# Nanobody design against ClpS

The target is the bacterial ATP-dependent Clp protease adapter protein ClpS.

Target sequence: MDPIRTRTAGFSAATIAPERTDAPEVEDRAGHDRGWNVVVWNDPVNLMSYVVLVFRRIFGYSEEKATRLMLEVHHEGRSIVSTAPREKAEIDCYTLHRYALWATIERA

Starting nanobody, numbered sequentially rather than by an antibody scheme: QVQLVESGGGLVQAGGSLRLSCAASGFTVSEYTMGWYRQAPGKQRELVAAILLLGVAYYGDSVKGRFTISRGNAKNTVYLQMNSLSVEDTAVYYCARKVNVFGSFGNPEAWDYWGQGTQVTVSS

Backbone model:
């Protein structure tokens, strides 16, 4: 098979991405929902020290907290690294993708 | 309008060096994870190197110590310096930009913009 397949064809986020784990139900009463978890998943090519740097950069975490979350990703396969209102969680998830981390959001 | 154009490939004797260039347009290379993949005849594409944000680079085991990825931000270009080349490095080399949505960056499906490729042939 040749490498001519351009990336804009067939490999968008919908190809093998996890199905949405959030339920797009109507927002809860009061408009102050429980928030959305930003979840980082373990990645086989993951550089543990890099993950720590990213958590510190994106979330402003201490080295201790960032390391604990990174170890949770490594040992448990995933970690809830932040919880925020939907718009912020989506922005954080997008930012994590730009830093080459595997991330999703889900209802808290 | 995103485009990636590779250049710098060619024929080189074993032990030699080449520098590949990937000129980008439609986006700023310093804002994205960028990478080089290669595909040898009859083989699957493999990640060769990636330059991550925060000044961190990843290298595949077969090229670690011999290849260096870098950005030339003034020219909006990503480079792959390849030293100590061997016949096993013969392949088409592709520049790619990481999509912001999907999967492990070691998986080719995690990259959504690819160049046309540049051939590197290492003679024994």

All structures and effects on binding described here come from computation, not experiment.

Trial 1. L52K, in the binder's CDR2, ranks worse than the starting design, which remains the running best. L52 packs against Y50 on a target helix, while the lysine variant cannot be placed with confidence. A charged, flexible side chain is probably a poor substitute for leucine against this aromatic ring.

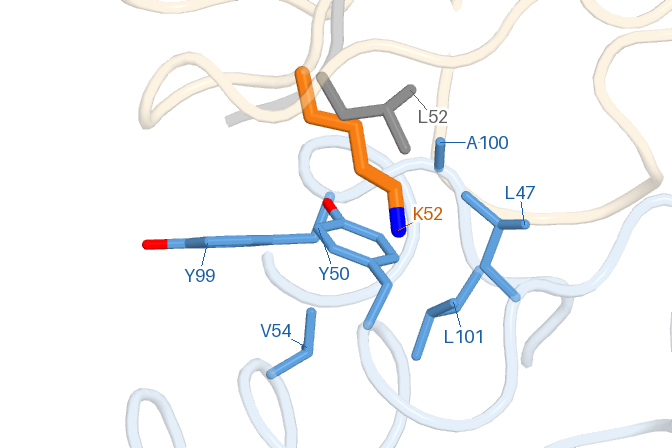
L52K overlaid on the earlier pose, with the old side chain in gray, the new one in orange and target residues, including Y50 and Y99, in blue. Each close-up shows one of several predicted models, with close polar atoms joined by dashes; the description keeps to bonds found in a majority of the models.

Trial 2. L52W is predicted to be deleterious. Tryptophan keeps the position hydrophobic, but no reliable model shows it taking over leucine's contact with target Y50. Its double ring may need more room than the site offers.

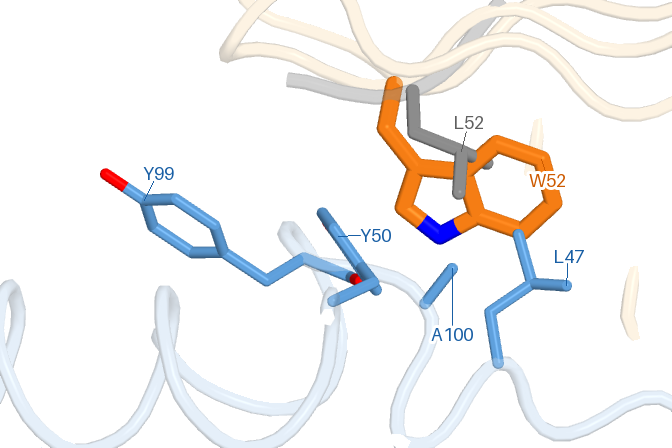
L52W overlaid on the earlier pose, with target L47, Y50, Y99 and A100.

Trial 3. K98Q+G103P, both in CDR3, ranks worse. Beforehand, binder K98 rests against target A100 and G103 grazes target W102; afterwards, the binding geometry is uncertain. Glutamine removes a positive charge and proline restricts a flexible backbone. Either could be responsible, and this trial does not separate them.

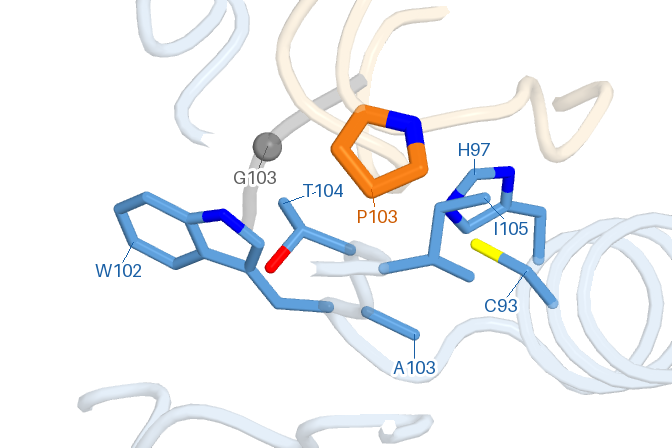
G103P overlaid on the earlier pose, with target residues including H97, W102 and A103.

Trial 4. The CDR2 edit Y58E is predicted to be harmful. The tyrosine lies against V45 and L47 in a target loop, and the glutamate variant has no dependable placement. The likely cost is trading a broad ring for a carboxylate beside two nonpolar side chains.

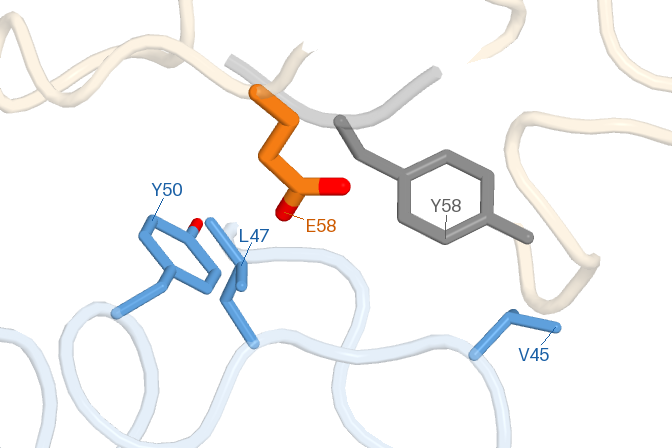
Y58E with target V45, L47 and Y50.

Trial 5. With E109F in CDR3, the design ranks worse. Binder E109 has no persistent contact with the target, and the variant's position is uncertain, so the contacts do not explain the result.

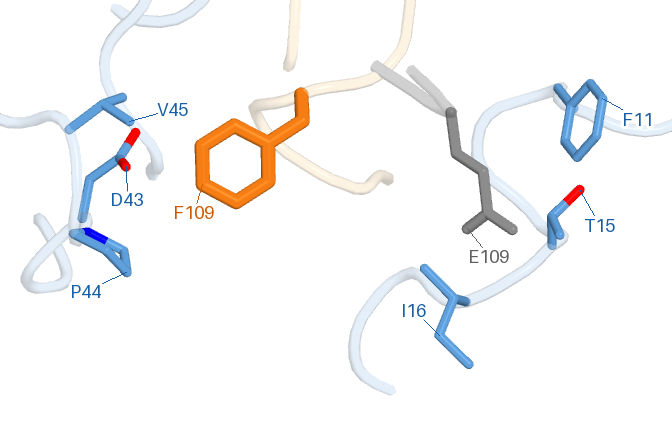
E109F overlaid on the earlier pose, with target residues including F11, D43 and V45.

Trial 6. L54W+W111E is predicted to be deleterious. Binder L54, in CDR2, nestles among target Y50, L53, V54, R57 and Y99, whereas W111, in CDR3, makes no lasting target contact. The variant yields no trustworthy complex. Tryptophan may crowd a helical patch that suits leucine, or losing W111 may unsettle the binder's own loop; neither edit is tested alone.

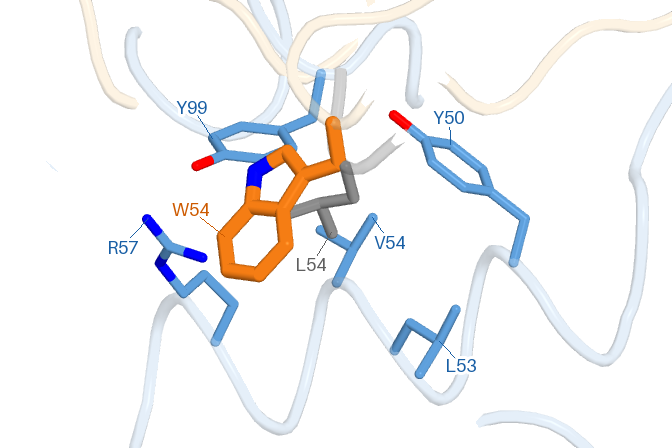
L54W overlaid on the earlier pose, with target Y50, L53, V54, R57 and Y99.

Trial 7. L52F ranks worse. Phenylalanine could in principle stack with target Y50, the residue leucine contacts, but the model is too uncertain to show this. Since lysine, tryptophan and phenylalanine all lose to leucine, the position seems to favor a moderately sized aliphatic side chain.

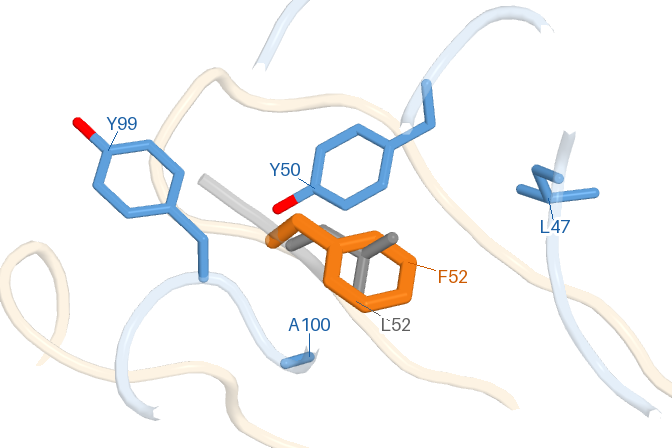
L52F overlaid on the earlier pose, with target L47, Y50, Y99 and A100.

Trial 8. K98Y is predicted to be neutral, and the running best keeps its lysine. The binder shifts on the target, but tyrosine packs against target A100 as lysine does. This suggests that either a ring or the hydrocarbon stem of lysine can cover the alanine, and that the charge is dispensable in this design.

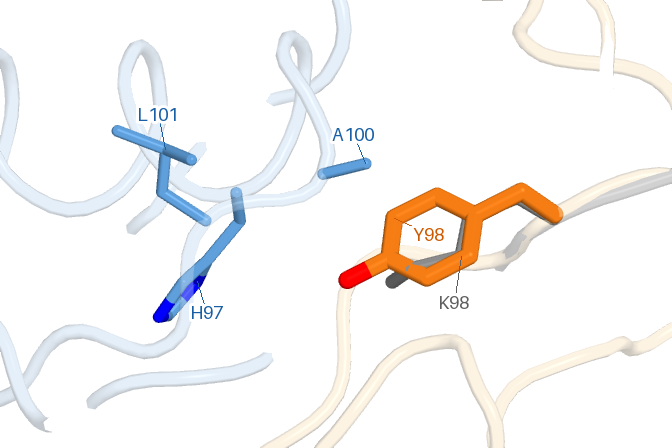
K98Y with target H97, A100 and L101, the old binder overlaid on the new pose.

Trial 9. L53Y, in CDR2, is predicted to be harmful. Binder L53 leans on target Y99, and with tyrosine in its place no arrangement is modelled convincingly. As at neighboring position 52, a rigid aromatic ring may fit the helical surface less well than a branched leucine.

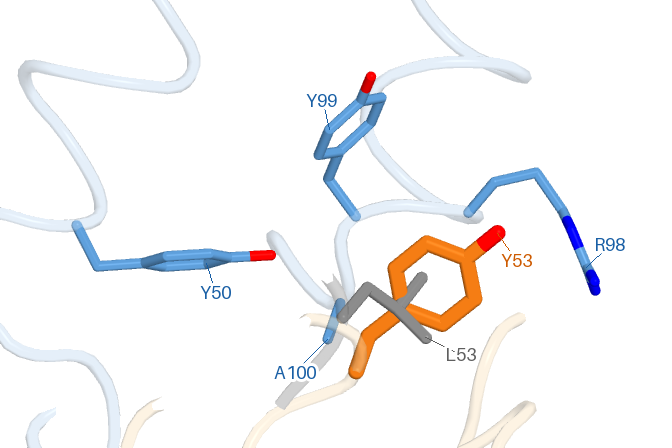
Binder L53Y with target Y50, R98, Y99 and A100.

Trial 10. F105W, in CDR3, ranks about the same and is not carried forward. Phenylalanine contacts both target V45 and A100. Tryptophan keeps only A100, the binder moves, and binder Y58 also loses its contact with V45. The larger ring appears tolerated, but brings no net gain.

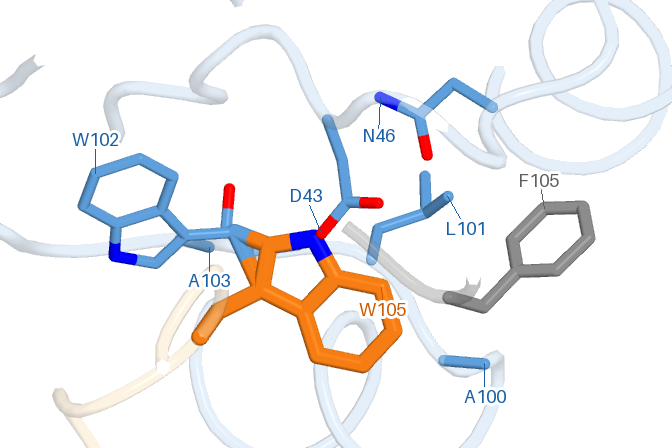
F105W with target residues including D43, A100 and W102, the old binder overlaid on the new pose.

Trial 11. N100P+S104G ranks better and becomes the running best. Both CDR3 edits give up hydrogen bonds: binder N100 bonds to and packs against target Y94, and S104 bonds to target D43. In the shifted complex, P100 only brushes target H97 and R98, and G104 sits lightly against target D43, A100, L101 and W102. These faint contacts do not account for the gain. Proline's rigidity and glycine's freedom may together allow a better loop shape, but neither edit can be credited alone.

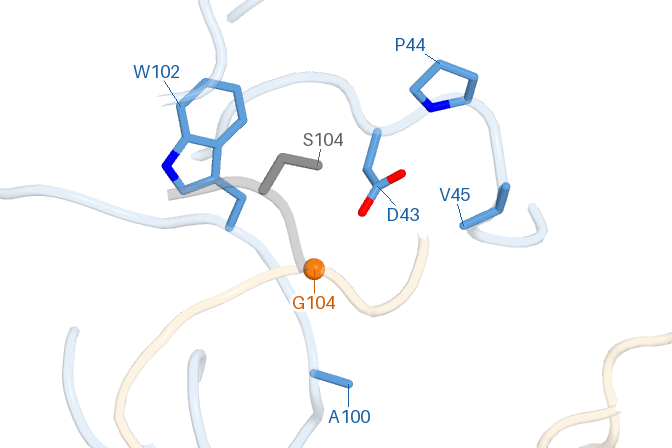
S104G with target D43, P44, V45, A100 and W102.

Trial 12. Y58N ranks far worse than the new running best. Binder Y58 here contacts target V45, and the asparagine variant cannot be reliably positioned. Asparagine is uncharged, so charge alone is unlikely to explain the earlier loss with glutamate. Both results point to a need for tyrosine's large packing surface.

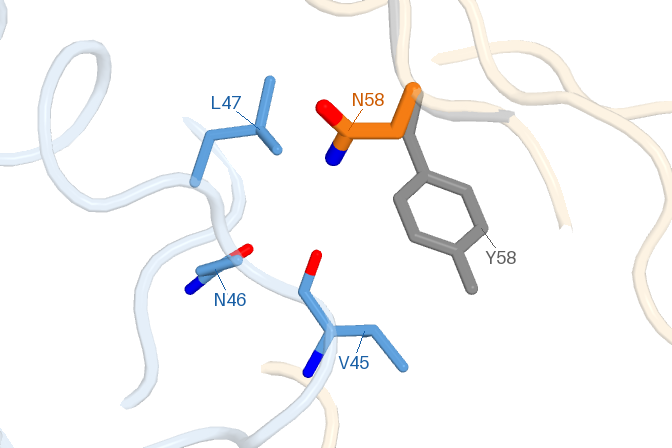
Y58N overlaid on the earlier pose, with target V45, N46 and L47.

Trial 13. G103I is predicted to be deleterious. This CDR3 glycine just reaches target L101 and W102, and where the isoleucine variant sits is unclear. The loop may need a backbone conformation or a close approach that glycine permits. That would also fit trial 3, although proline there comes with a second edit.

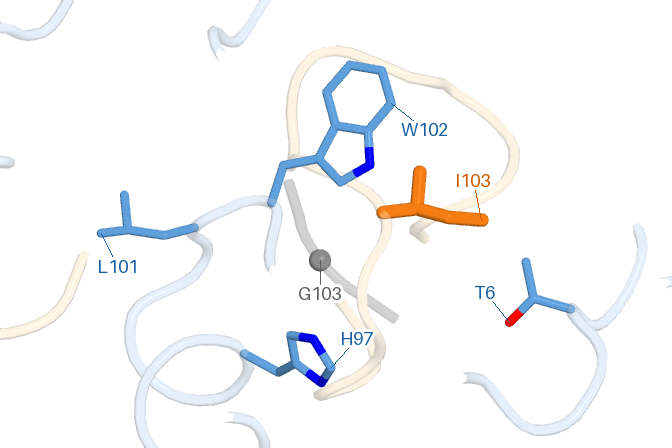
G103I with target T6, H97, L101 and W102.

Trial 14. With V99N the design ranks far better, and the edit joins N100P+S104G in the running best. Neither valine nor asparagine at this CDR3 position makes a sustained target contact. The binder repositions, however, and gains hydrogen bonds elsewhere: binder K98 to the backbone of target H97, and the backbone of binder G104 to that of target L101. The effect seems indirect, perhaps because asparagine allows turn conformations that the branched valine disfavors.

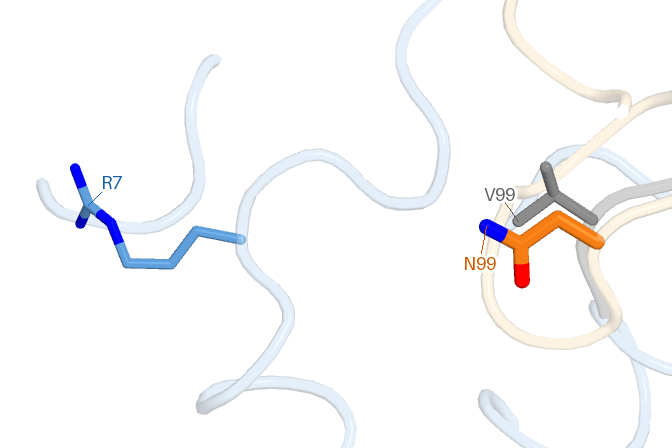
V99N with target R7.

Trial 15. V56W, in CDR2, is predicted to be strongly harmful and is dropped. Valine contacts target Y50, while tryptophan spreads across target L47, S49, Y50 and L53. Meanwhile, a backbone hydrogen bond that the running best makes between binder P100 and target R98 disappears. The bulky ring may lever CDR3 out of register, so broader local packing need not mean a better interface.

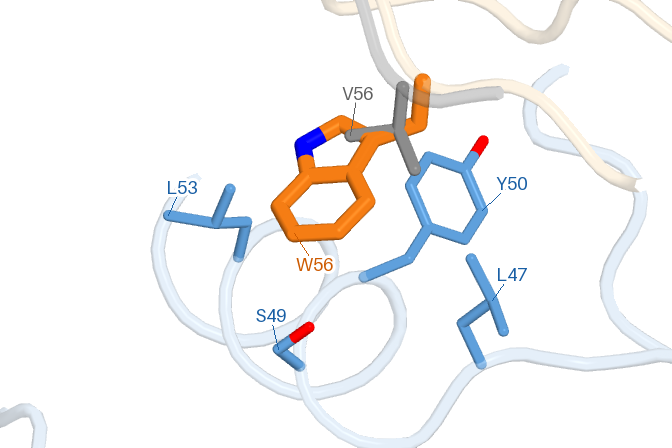
V56W with target L47, S49, Y50 and L53.

Trial 16. N107S is predicted to be helpful and is kept. Neither residue at this CDR3 position consistently touches the target, and a backbone hydrogen bond between binder E31, in CDR1, and target R98 is lost. The contacts leave the improvement unexplained, though it suggests that this CDR1 bond is expendable.

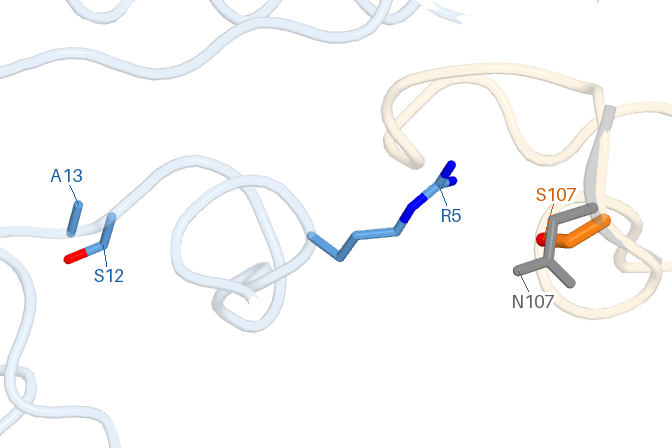
N107S with target R5, S12 and A13.

The overall best design carries V99N+N100P+S104G+N107S. It ranks far better than the start, and its interface is predicted with confidence.

Final sequence: QVQLVESGGGLVQAGGSLRLSCAASGFTVSEYTMGWYRQAPGKQRELVAAILLLGVAYYGDSVKGRFTISRGNAKNTVYLQMNSLSVEDTAVYYCARKNPVFGGFGSPEAWDYWGQGTQVTVSS

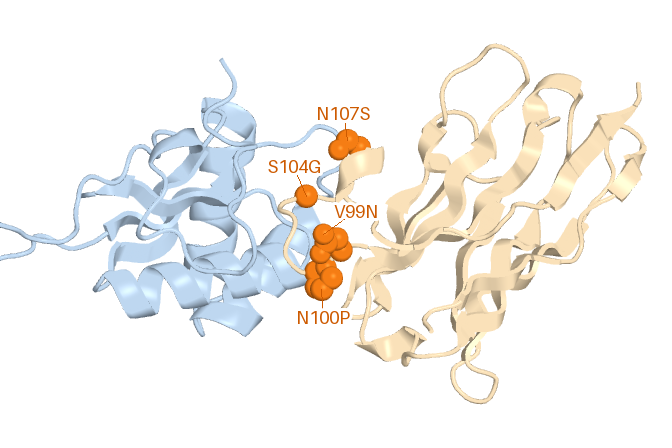
The whole final complex, with the target in pale blue, the binder in pale orange and side chains that differ from the start as orange spheres.

Against ClpS, the predictions favor compact hydrophobic side chains in CDR2, facing the target helices. Binder L52 and V56 meet target Y50, binder L53 meets target R98 and Y99, and binder L54 fits among target Y50, L53, V54 and Y99. Aromatic rings suit the target's loops, where binder Y58 covers V45 and L47 and binder F105 covers V45 and A100. In the starting design, tryptophan at 105 and tyrosine at 98 are each predicted to be harmless.

The predictions also favor a CDR3 shaped to hydrogen-bond with the target's backbone. Binder K98 bonds to the backbone of target H97 while packing against A100, and binder P100 and G104 pair backbone to backbone with target R98 and L101, respectively. Binder V101 adds packing against target Y94 and a backbone hydrogen bond to H97. All the retained edits lie in this loop: proline at 100 together with glycine at 104, and small polar residues at 99 and 107 that appear to act indirectly.

The predictions disfavor aromatic replacements at binder positions 52, 53 and 56, lysine at 52, smaller polar or acidic residues at 58, isoleucine in place of G103 and phenylalanine at 109. Tryptophan at 54 and proline at 103 are also suspect, although each is tested only alongside another edit.